Client: The target is a DUF2948 domain-containing protein from Rhodobacterales.

Target sequence: MSPKNSTEKPSVEERLLASIDLIDASKACALLRIETDDPEGAMQAMGRDDAIIILVQNGRTRLRLFQFDTANNRVFDVVRAILQVRPPHISNLRMVYWMAREHVDFGCAPAQRFGNDDAAIVAAFRRYIDAVYHGRSRQKRNRRPNPTFQRAF

Starting minibinder: MLTEEEKEILKKAMRRTLEIIQKYTGQKIDKEDVEDIVFNGPQTLESVLETFLHIALFYLSGKNQ

Structure prediction before any mutation:
Amino acid sequence: MSPKNSTEKPSVEERLLASIDLIDASKACALLRIETDDPEGAMQAMGRDDAIIILVQNGRTRLRLFQFDTANNRVFDVVRAILQVRPPHISNLRMVYWMAREHVDFGCAPAQRFGNDDAAIVAAFRRYIDAVYHGRSRQKRNRRPNPTFQRAF
Amino acid sequence: MLTEEEKEILKKAMRRTLEIIQKYTGQKIDKEDVEDIVFNGPQTLESVLETFLHIALFYLSGKNQ
Repeated sequence: MSPKNSTEKPSVEERLLASIDLIDASKACALLRIETDDPEGAMQAMGRDDAIIILVQNGRTRLRLFQFDTANNRVFDVVRAILQVRPPHISNLRMVYWMAREHVDFGCAPAQRFGNDDAAIVAAFRRYIDAVYHGRSRQKRNRRPNPTFQRAF
Repeated sequence: MLTEEEKEILKKAMRRTLEIIQKYTGQKIDKEDVEDIVFNGPQTLESVLETFLHIALFYLSGKNQ
């Protein structure tokens, strides 16, 4: 495999703009073709089922857009696969940053390879969590990483 | 690459900045989690600051939501 995308890795500005590309629960339900009068509840339930990564911003559900395979009206399968191996103390915020940050194995963010390199992405995530456990420097990693009980902030 | 001393200086500064952001936004921020995110990635000054700014913008963009 030749990883010849010779022109671009994202600039700092491009990465910062991507980080503010959040959608609310209503738009997420629309992308998934979920008909509901309670979009917040529907997305929180999916988060509890480890089917999607939920962020809470000012008491409201927010979702990073990169999780959605919009052509197929679903969350990318690799998101669920990663959540199945995630240790309980790794927060949703940390998960989205790992997915969005350039990774040496891919020469880009893992999120840019969703649907294409799923097995390699899961393997890279497993190595990441192994390194975190072996290099652990803080007891604060024992905080409650509870995606099912998102707090209003 | 950042020295351990430089990392501690940056951690203290970032914690204070998050306290300000927390006050301005009314959001509760887990400052230790942010610190872990920032310092478990690449350890260059540029990467550390970029990651921190990214997280700060996440919290700030929720103001007035």

Consultant: Every structure and outcome here is a computed prediction, with no binding measurements behind it.

Client: The first design makes I55F and S61N in the binder's helix 3, where I55 rests on the target's Y97 and S61 hydrogen-bonds to its Q57. What happens?

Consultant: It is expected to be a weaker binder than the start, which remains the baseline. No reliable pose emerges. Phenylalanine may crowd Y97, or asparagine may suit Q57 poorly, but the effects cannot be separated.

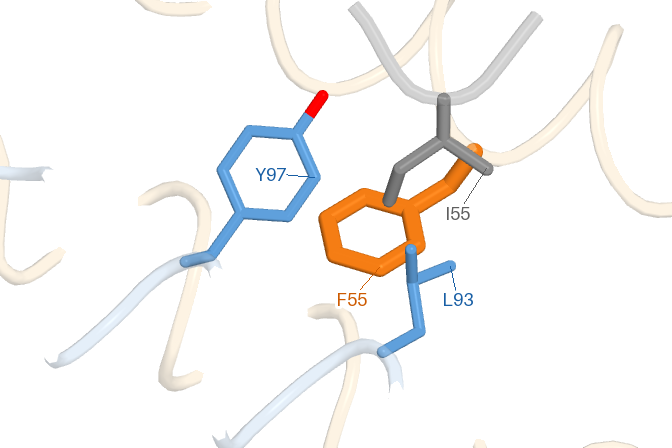
I55F beside target L93 and Y97, with the old side chain gray, the new one orange and target residues blue. The close-ups each come from a single predicted structure, whose polar contacts are dashed; the text goes by what most predictions agree on, which may be fewer bonds.

Client: What about E35V in helix 2? That glutamate has no consistent contact with the target.

Consultant: This design is expected to be a stronger binder and becomes the baseline. Valine finds no consistent partner either, and binder F58 loses its contact with target L93, so the contacts don't explain the gain.

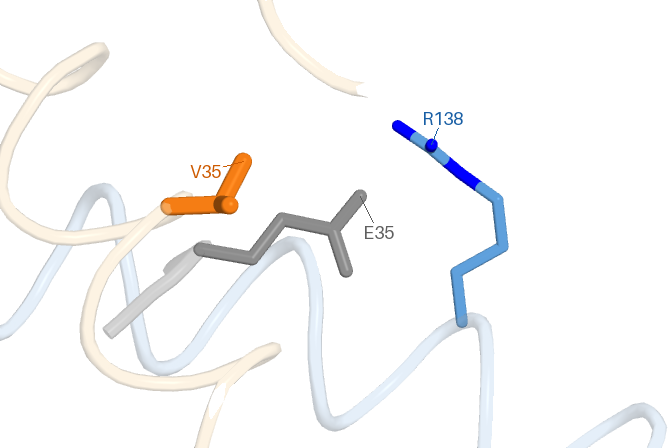
E35V with target R138.

Client: In helix 2, I37 lies against target L93, R94 and Y97, with a backbone hydrogen bond to R101. How does I37K fare?

Consultant: A much weaker binder is expected, with no dependable placement on the target. Lysine probably brings a charge into a spot that suits a nonpolar side chain, and taking a charge out of water is costly.

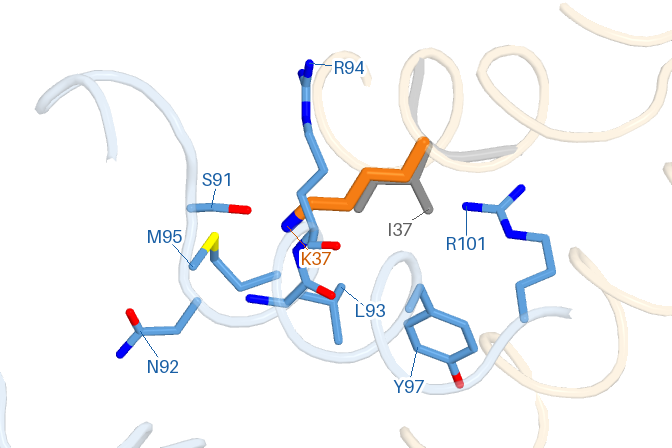
I37K overlaid on the baseline pose, near target L93, R94, Y97 and R101.

Client: Suppose I37V comes with F58K. Binder F58, in helix 3, sits against target L22, L55 and Q57, and makes a backbone hydrogen bond to Q57.

Consultant: The pair is expected to be a much weaker binder, and its pose is uncertain. Valine shortens one hydrophobic contact while lysine puts charge beside two leucines, so either could be responsible.

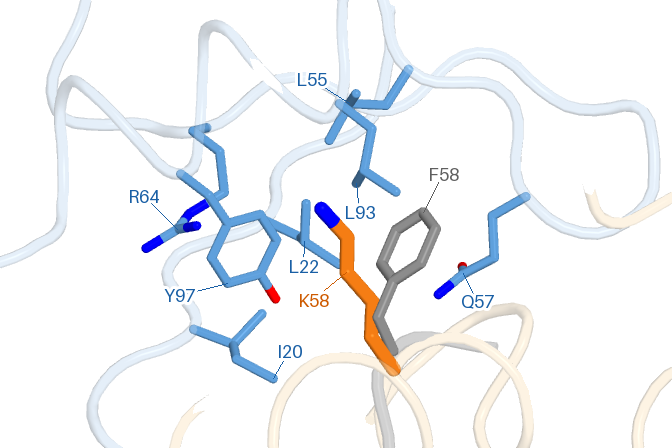
F58K overlaid on the baseline pose, near target L22, L55 and Q57.

Client: And I55L with L57P? In helix 3, binder I55 touches target Y97 and binder L57 touches target L16.

Consultant: That design is expected to be a far weaker binder, with no trustworthy pose. Proline lacks the backbone hydrogen a helix relies on and may distort helix 3, though I55L could contribute too.

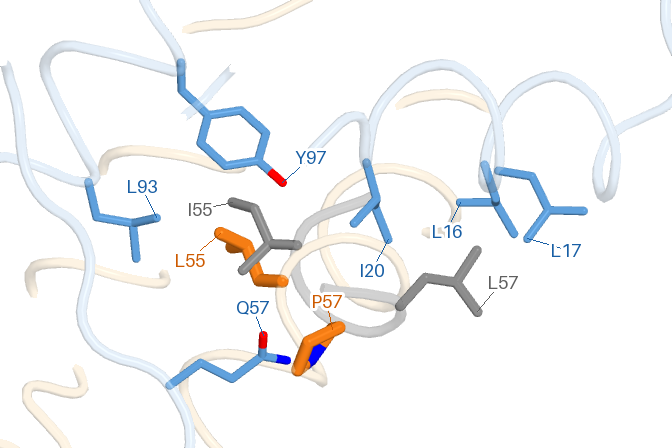
I55L and L57P with target L16, L17, I20 and Y97.

Client: What do V34I and F58Q do? V34 in helix 2 only grazes target L93, while F58 lies against target L22, L55 and Q57.

Consultant: Together they are expected to give a much weaker binder, whose position is unresolved. Polar glutamine is probably a poor replacement for a ring among leucines, although the larger residue at 34 may also matter.

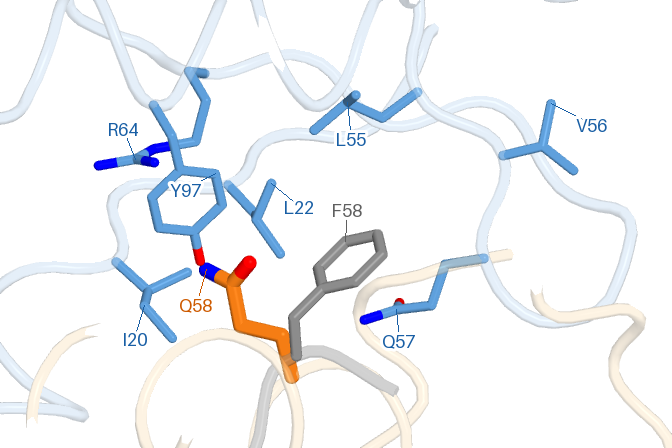
F58Q overlaid on the baseline pose, near target L22, L55 and Q57.

Client: How about F58N alone, replacing the ring that makes those same contacts?

Consultant: Again the expectation is a much weaker binder without a clear pose. This change isolates binder position 58, and suggests that a small polar amide cannot cover the target's hydrophobic patch.

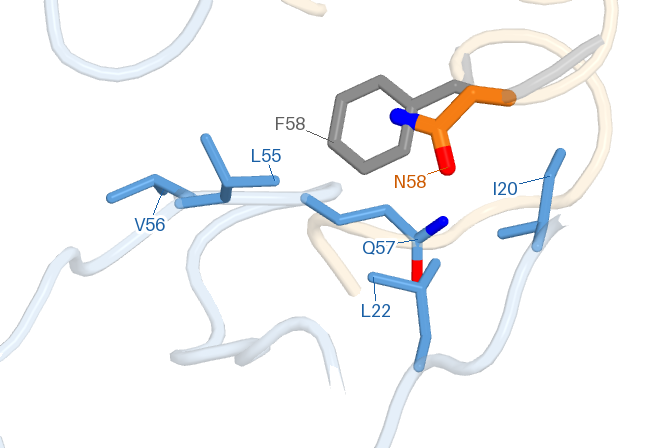
F58N overlaid on the baseline pose, near target I20, L22 and L55.

Client: Another design pairs N40S with I55Y. N40 in helix 2 brushes target R94, R101, Y128 and V132, and I55 leans on target Y97. What is predicted?

Consultant: It is expected to be a far weaker binder, and its contacts cannot be read reliably. Both designs with a ring at binder position 55 lose ground, which hints at limited room, but each carries a second change.

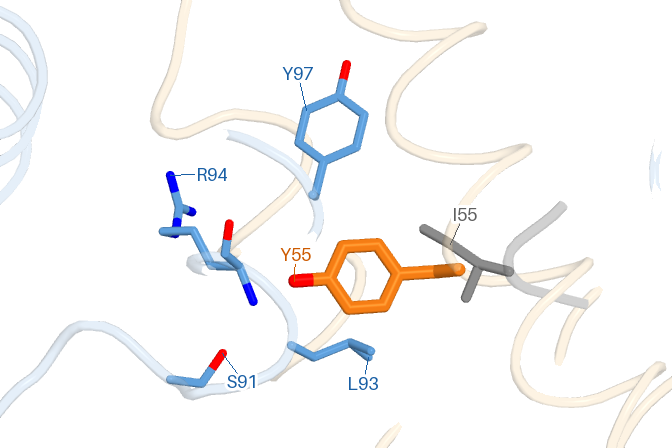
I55Y with target S91, L93, R94 and Y97.

Client: What if F58I replaces the ring beside target L22, L55 and Q57?

Consultant: This is expected to be a much stronger binder, so F58I joins E35V in the baseline. The binder shifts, and I58 nestles against target I20, L22 and L55. Binder I55 gains target L93, and S61 hydrogen-bonds to target R62. Meanwhile, binder Q27 lets go of target N58, and H54 stops resting on target Y97. Isoleucine keeps the position hydrophobic, and its branched shape may allow a better seating.

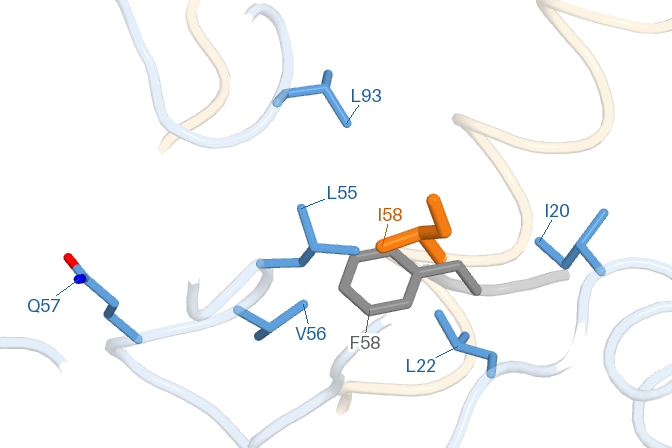
F58I with target I20, L22 and L55.

Client: Take E4N with L57G. E4 in helix 1 has no regular target partner, and L57 touches target L16.

Consultant: The result is expected to be a much weaker binder, with no settled pose. Glycine removes a hydrophobic side chain and tends to loosen helices, making it the likelier cause, though it is not tested alone.

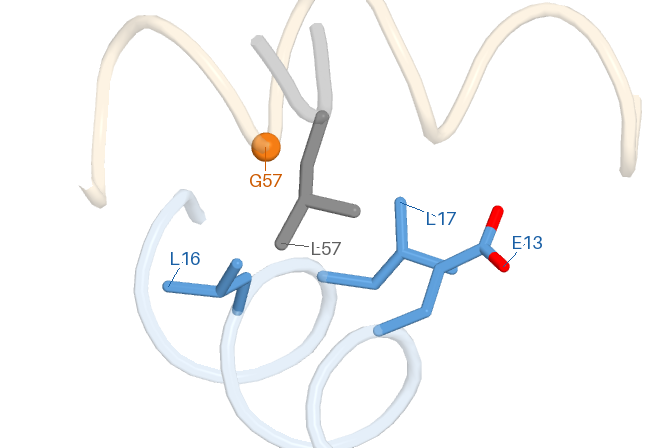
L57G with target E13, L16 and L17.

Client: And K7Q with I58D? K7 in helix 1 makes no lasting contact, while I58 meets target I20, L22 and L55.

Consultant: A far weaker binder is expected, and it cannot be placed with confidence. Burying aspartate among those nonpolar side chains probably costs more than anything K7Q does.

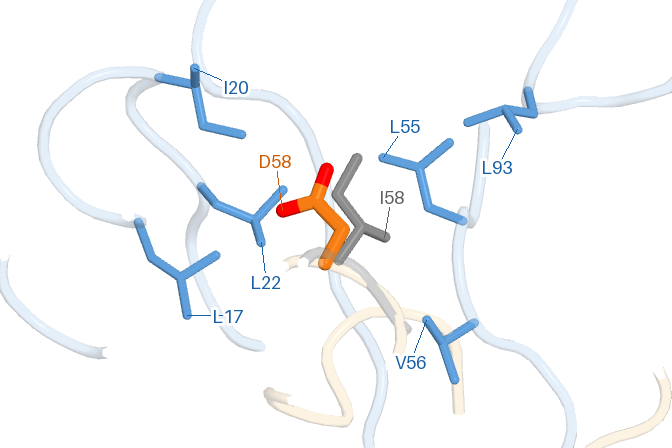
I58D overlaid on the baseline pose, near target I20, L22 and L55.

Client: In this baseline, H54 in helix 3 touches target I20. What does H54S do?

Consultant: It is expected to make a weaker binder, so histidine stays. Serine hydrogen-bonds to target Y97, but the I20 contact goes, and binder S61 no longer lies against target R62. In this setting, the new bond may not repay the lost packing.

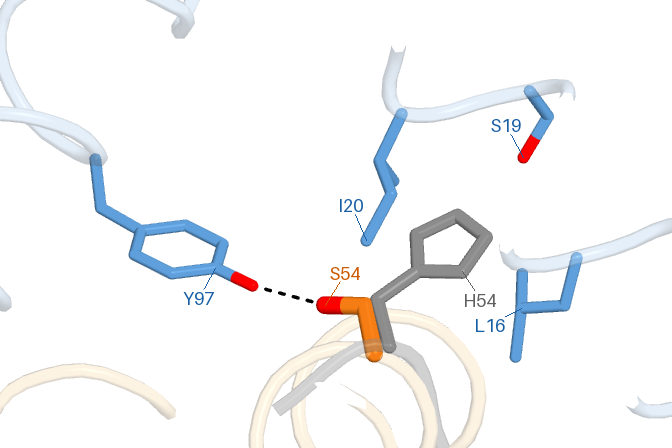
H54S with target L16, S19, I20 and Y97.

Client: Now N40D comes with I58F. N40 lightly touches target R94, R101, R143 and P145, and I58 sits against target I20, L22 and L55. How does that compare?

Consultant: This design is expected to be a stronger binder and becomes the baseline, carrying E35V and N40D with F58 restored. D40 forms a salt bridge with target R94, and both touches and hydrogen-bonds to target Y128. The pose shifts, returning F58 to target Q57 and Q27 to target N58, while binder D33 loses a salt bridge to R94.

Only N40D separates this design from the earlier E35V baseline, so aspartate earns the credit for the gain over that one, probably by matching the arginine's charge.

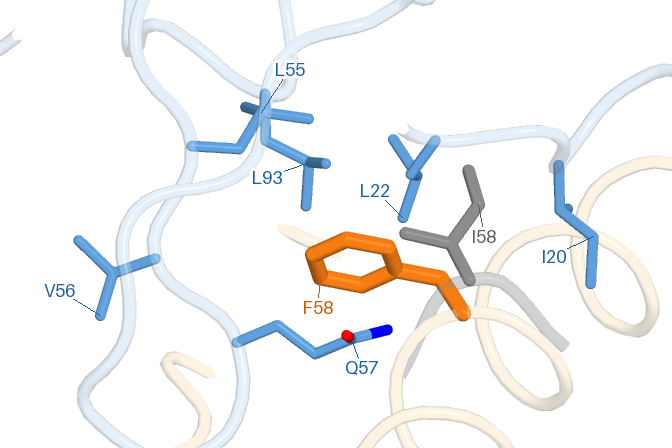
I58F with target L22, L55, Q57 and L93.

Client: What about P42L and S61Q? P42, in a binder loop, skims target R101, and S61 hydrogen-bonds to target Q57.

Consultant: The combination is expected to be a weaker binder. L42 rests on R101 and binder D40 gains a backbone hydrogen bond there, but Q61 only brushes target I20 and Q57. Losing serine's bond or proline's rigidity may outweigh the additions.

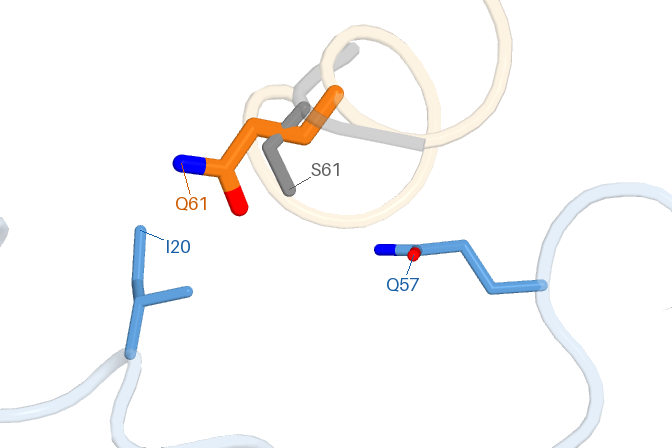
S61Q with target I20 and Q57.

Client: Consider E50F with H54S, both in helix 3. E50 has no stable contact, and H54 now lies against target L16 and Y97.

Consultant: A stronger binder is expected, and both changes enter the baseline. F50 covers target R15, L16 and S19, while S54 hydrogen-bonds to target S19 and Y97 and touches the latter. Binder L57 also reaches target I20. H54S alone was unfavorable in an earlier baseline, so the new ring may supply packing that serine lacks, but the pose differs too and neither change is isolated.

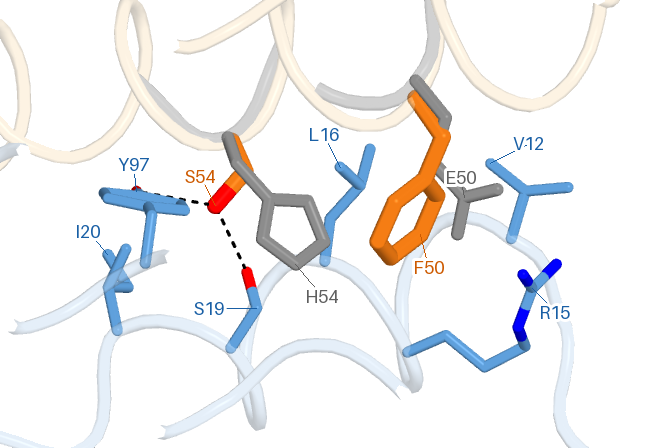
E50F and H54S with target R15, L16, S19 and Y97.

Client: Binder F58 now contacts target L22, L55, Q57 and L93. What follows from F58Y?

Consultant: Predicted binding is about the same, and the baseline keeps phenylalanine. Tyrosine preserves those contacts and hydrogen-bonds to the backbone of target V56, while binder Q27 loses its bond to target N58. The gain and loss may cancel.

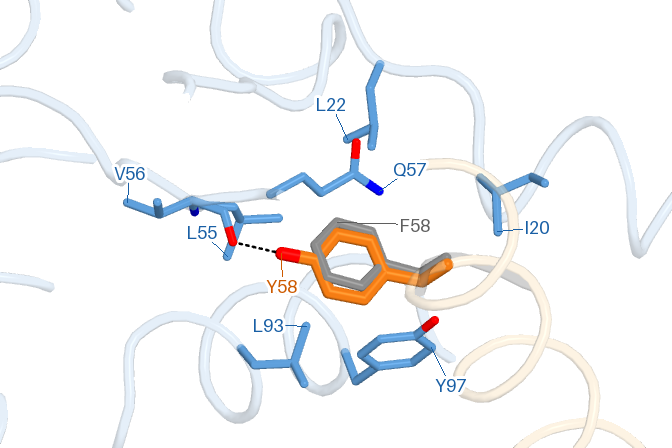
F58Y with target L22, L55, V56 and Q57.

Client: How do D33H and G62D fare? D33 in helix 2 hydrogen-bonds to target S91, and G62 in helix 3 just reaches target Q57 and N58.

Consultant: This is expected to be a much weaker binder. H33 keeps the S91 bond, and D62 presses against Q57 and N58, hydrogen-bonding to the latter. However, binder D36 loses its salt bridge to target R94, and Q27 its bond to the N58 backbone. The new contacts may displace more valuable ones.

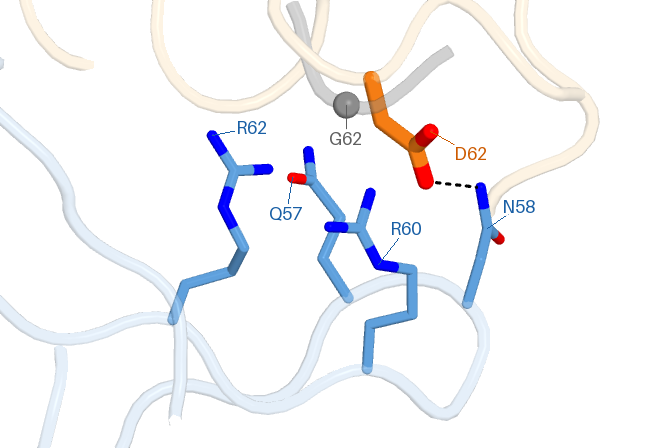
G62D with target Q57, N58, R60 and R62.

Client: And F58D alone, where the ring meets target L22, L55, Q57 and L93?

Consultant: Here a far weaker binder is expected. Aspartate forms a salt bridge with target R64, but the ring's packing disappears, along with the bond from binder S61 to target Q57. A charge pair apparently cannot make up for that hydrophobic contact.

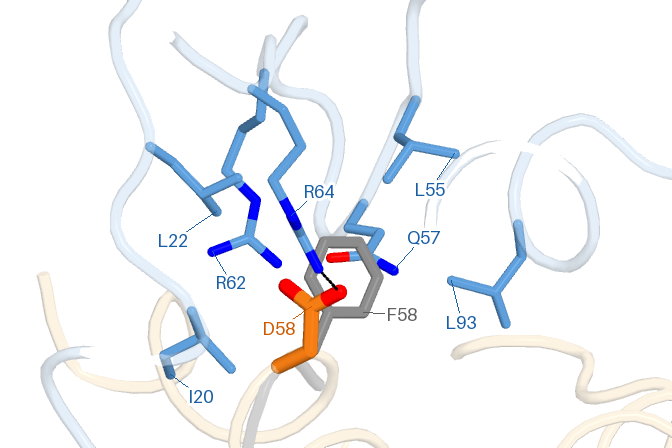
F58D with target L22, L55, Q57 and R64.

Client: L53 in helix 3 touches target L16. What does L53F bring?

Consultant: It is expected to be about as strong a binder as the baseline, which keeps leucine. Phenylalanine touches the same L16, so its extra bulk seems to find nothing more to cover.

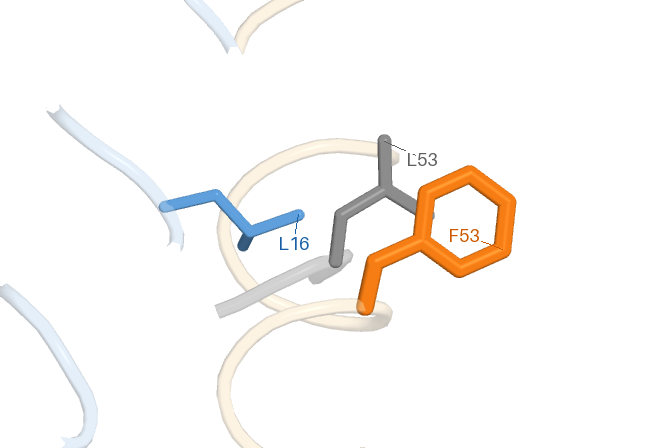
L53F with target L16.

Client: Which design is best overall?

Consultant: The one carrying E35V, N40D, E50F and H54S. It is expected to be a much stronger binder than the start, and its interface is predicted with confidence.

Its sequence: MLTEEEKEILKKAMRRTLEIIQKYTGQKIDKEDVVDIVFDGPQTLESVLFTFLSIALFYLSGKNQ

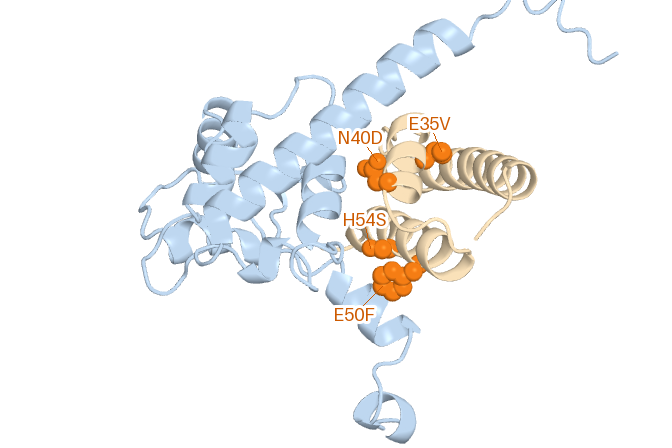
The final complex, with the target pale blue, the binder pale orange and side chains that differ from the start as orange spheres.

Client: So what does this target want from a binder?

Consultant: The predictions favor hydrophobic packing from binder helices 2 and 3. I37 and I55 meet target Y97, while F50, L53 and L57 gather around target L16. Position 58 needs a sizeable hydrophobic side chain against target L22 and L55: phenylalanine and tyrosine are comparable, and isoleucine is favored over phenylalanine when position 40 is asparagine.

Around that core, they favor short polar side chains with specific partners: binder D36 and D40 for target R94, D33 for target S91, S61 for target Q57 and, alongside F50, S54 for target S19 and Y97. Valine at 35 is also favored, for no visible reason.

They disfavor lysine at 37 and charged or amide side chains at 58. Less certainly, because those changes come in pairs, they disfavor rings at 55, proline or glycine at 57, and longer side chains at 61.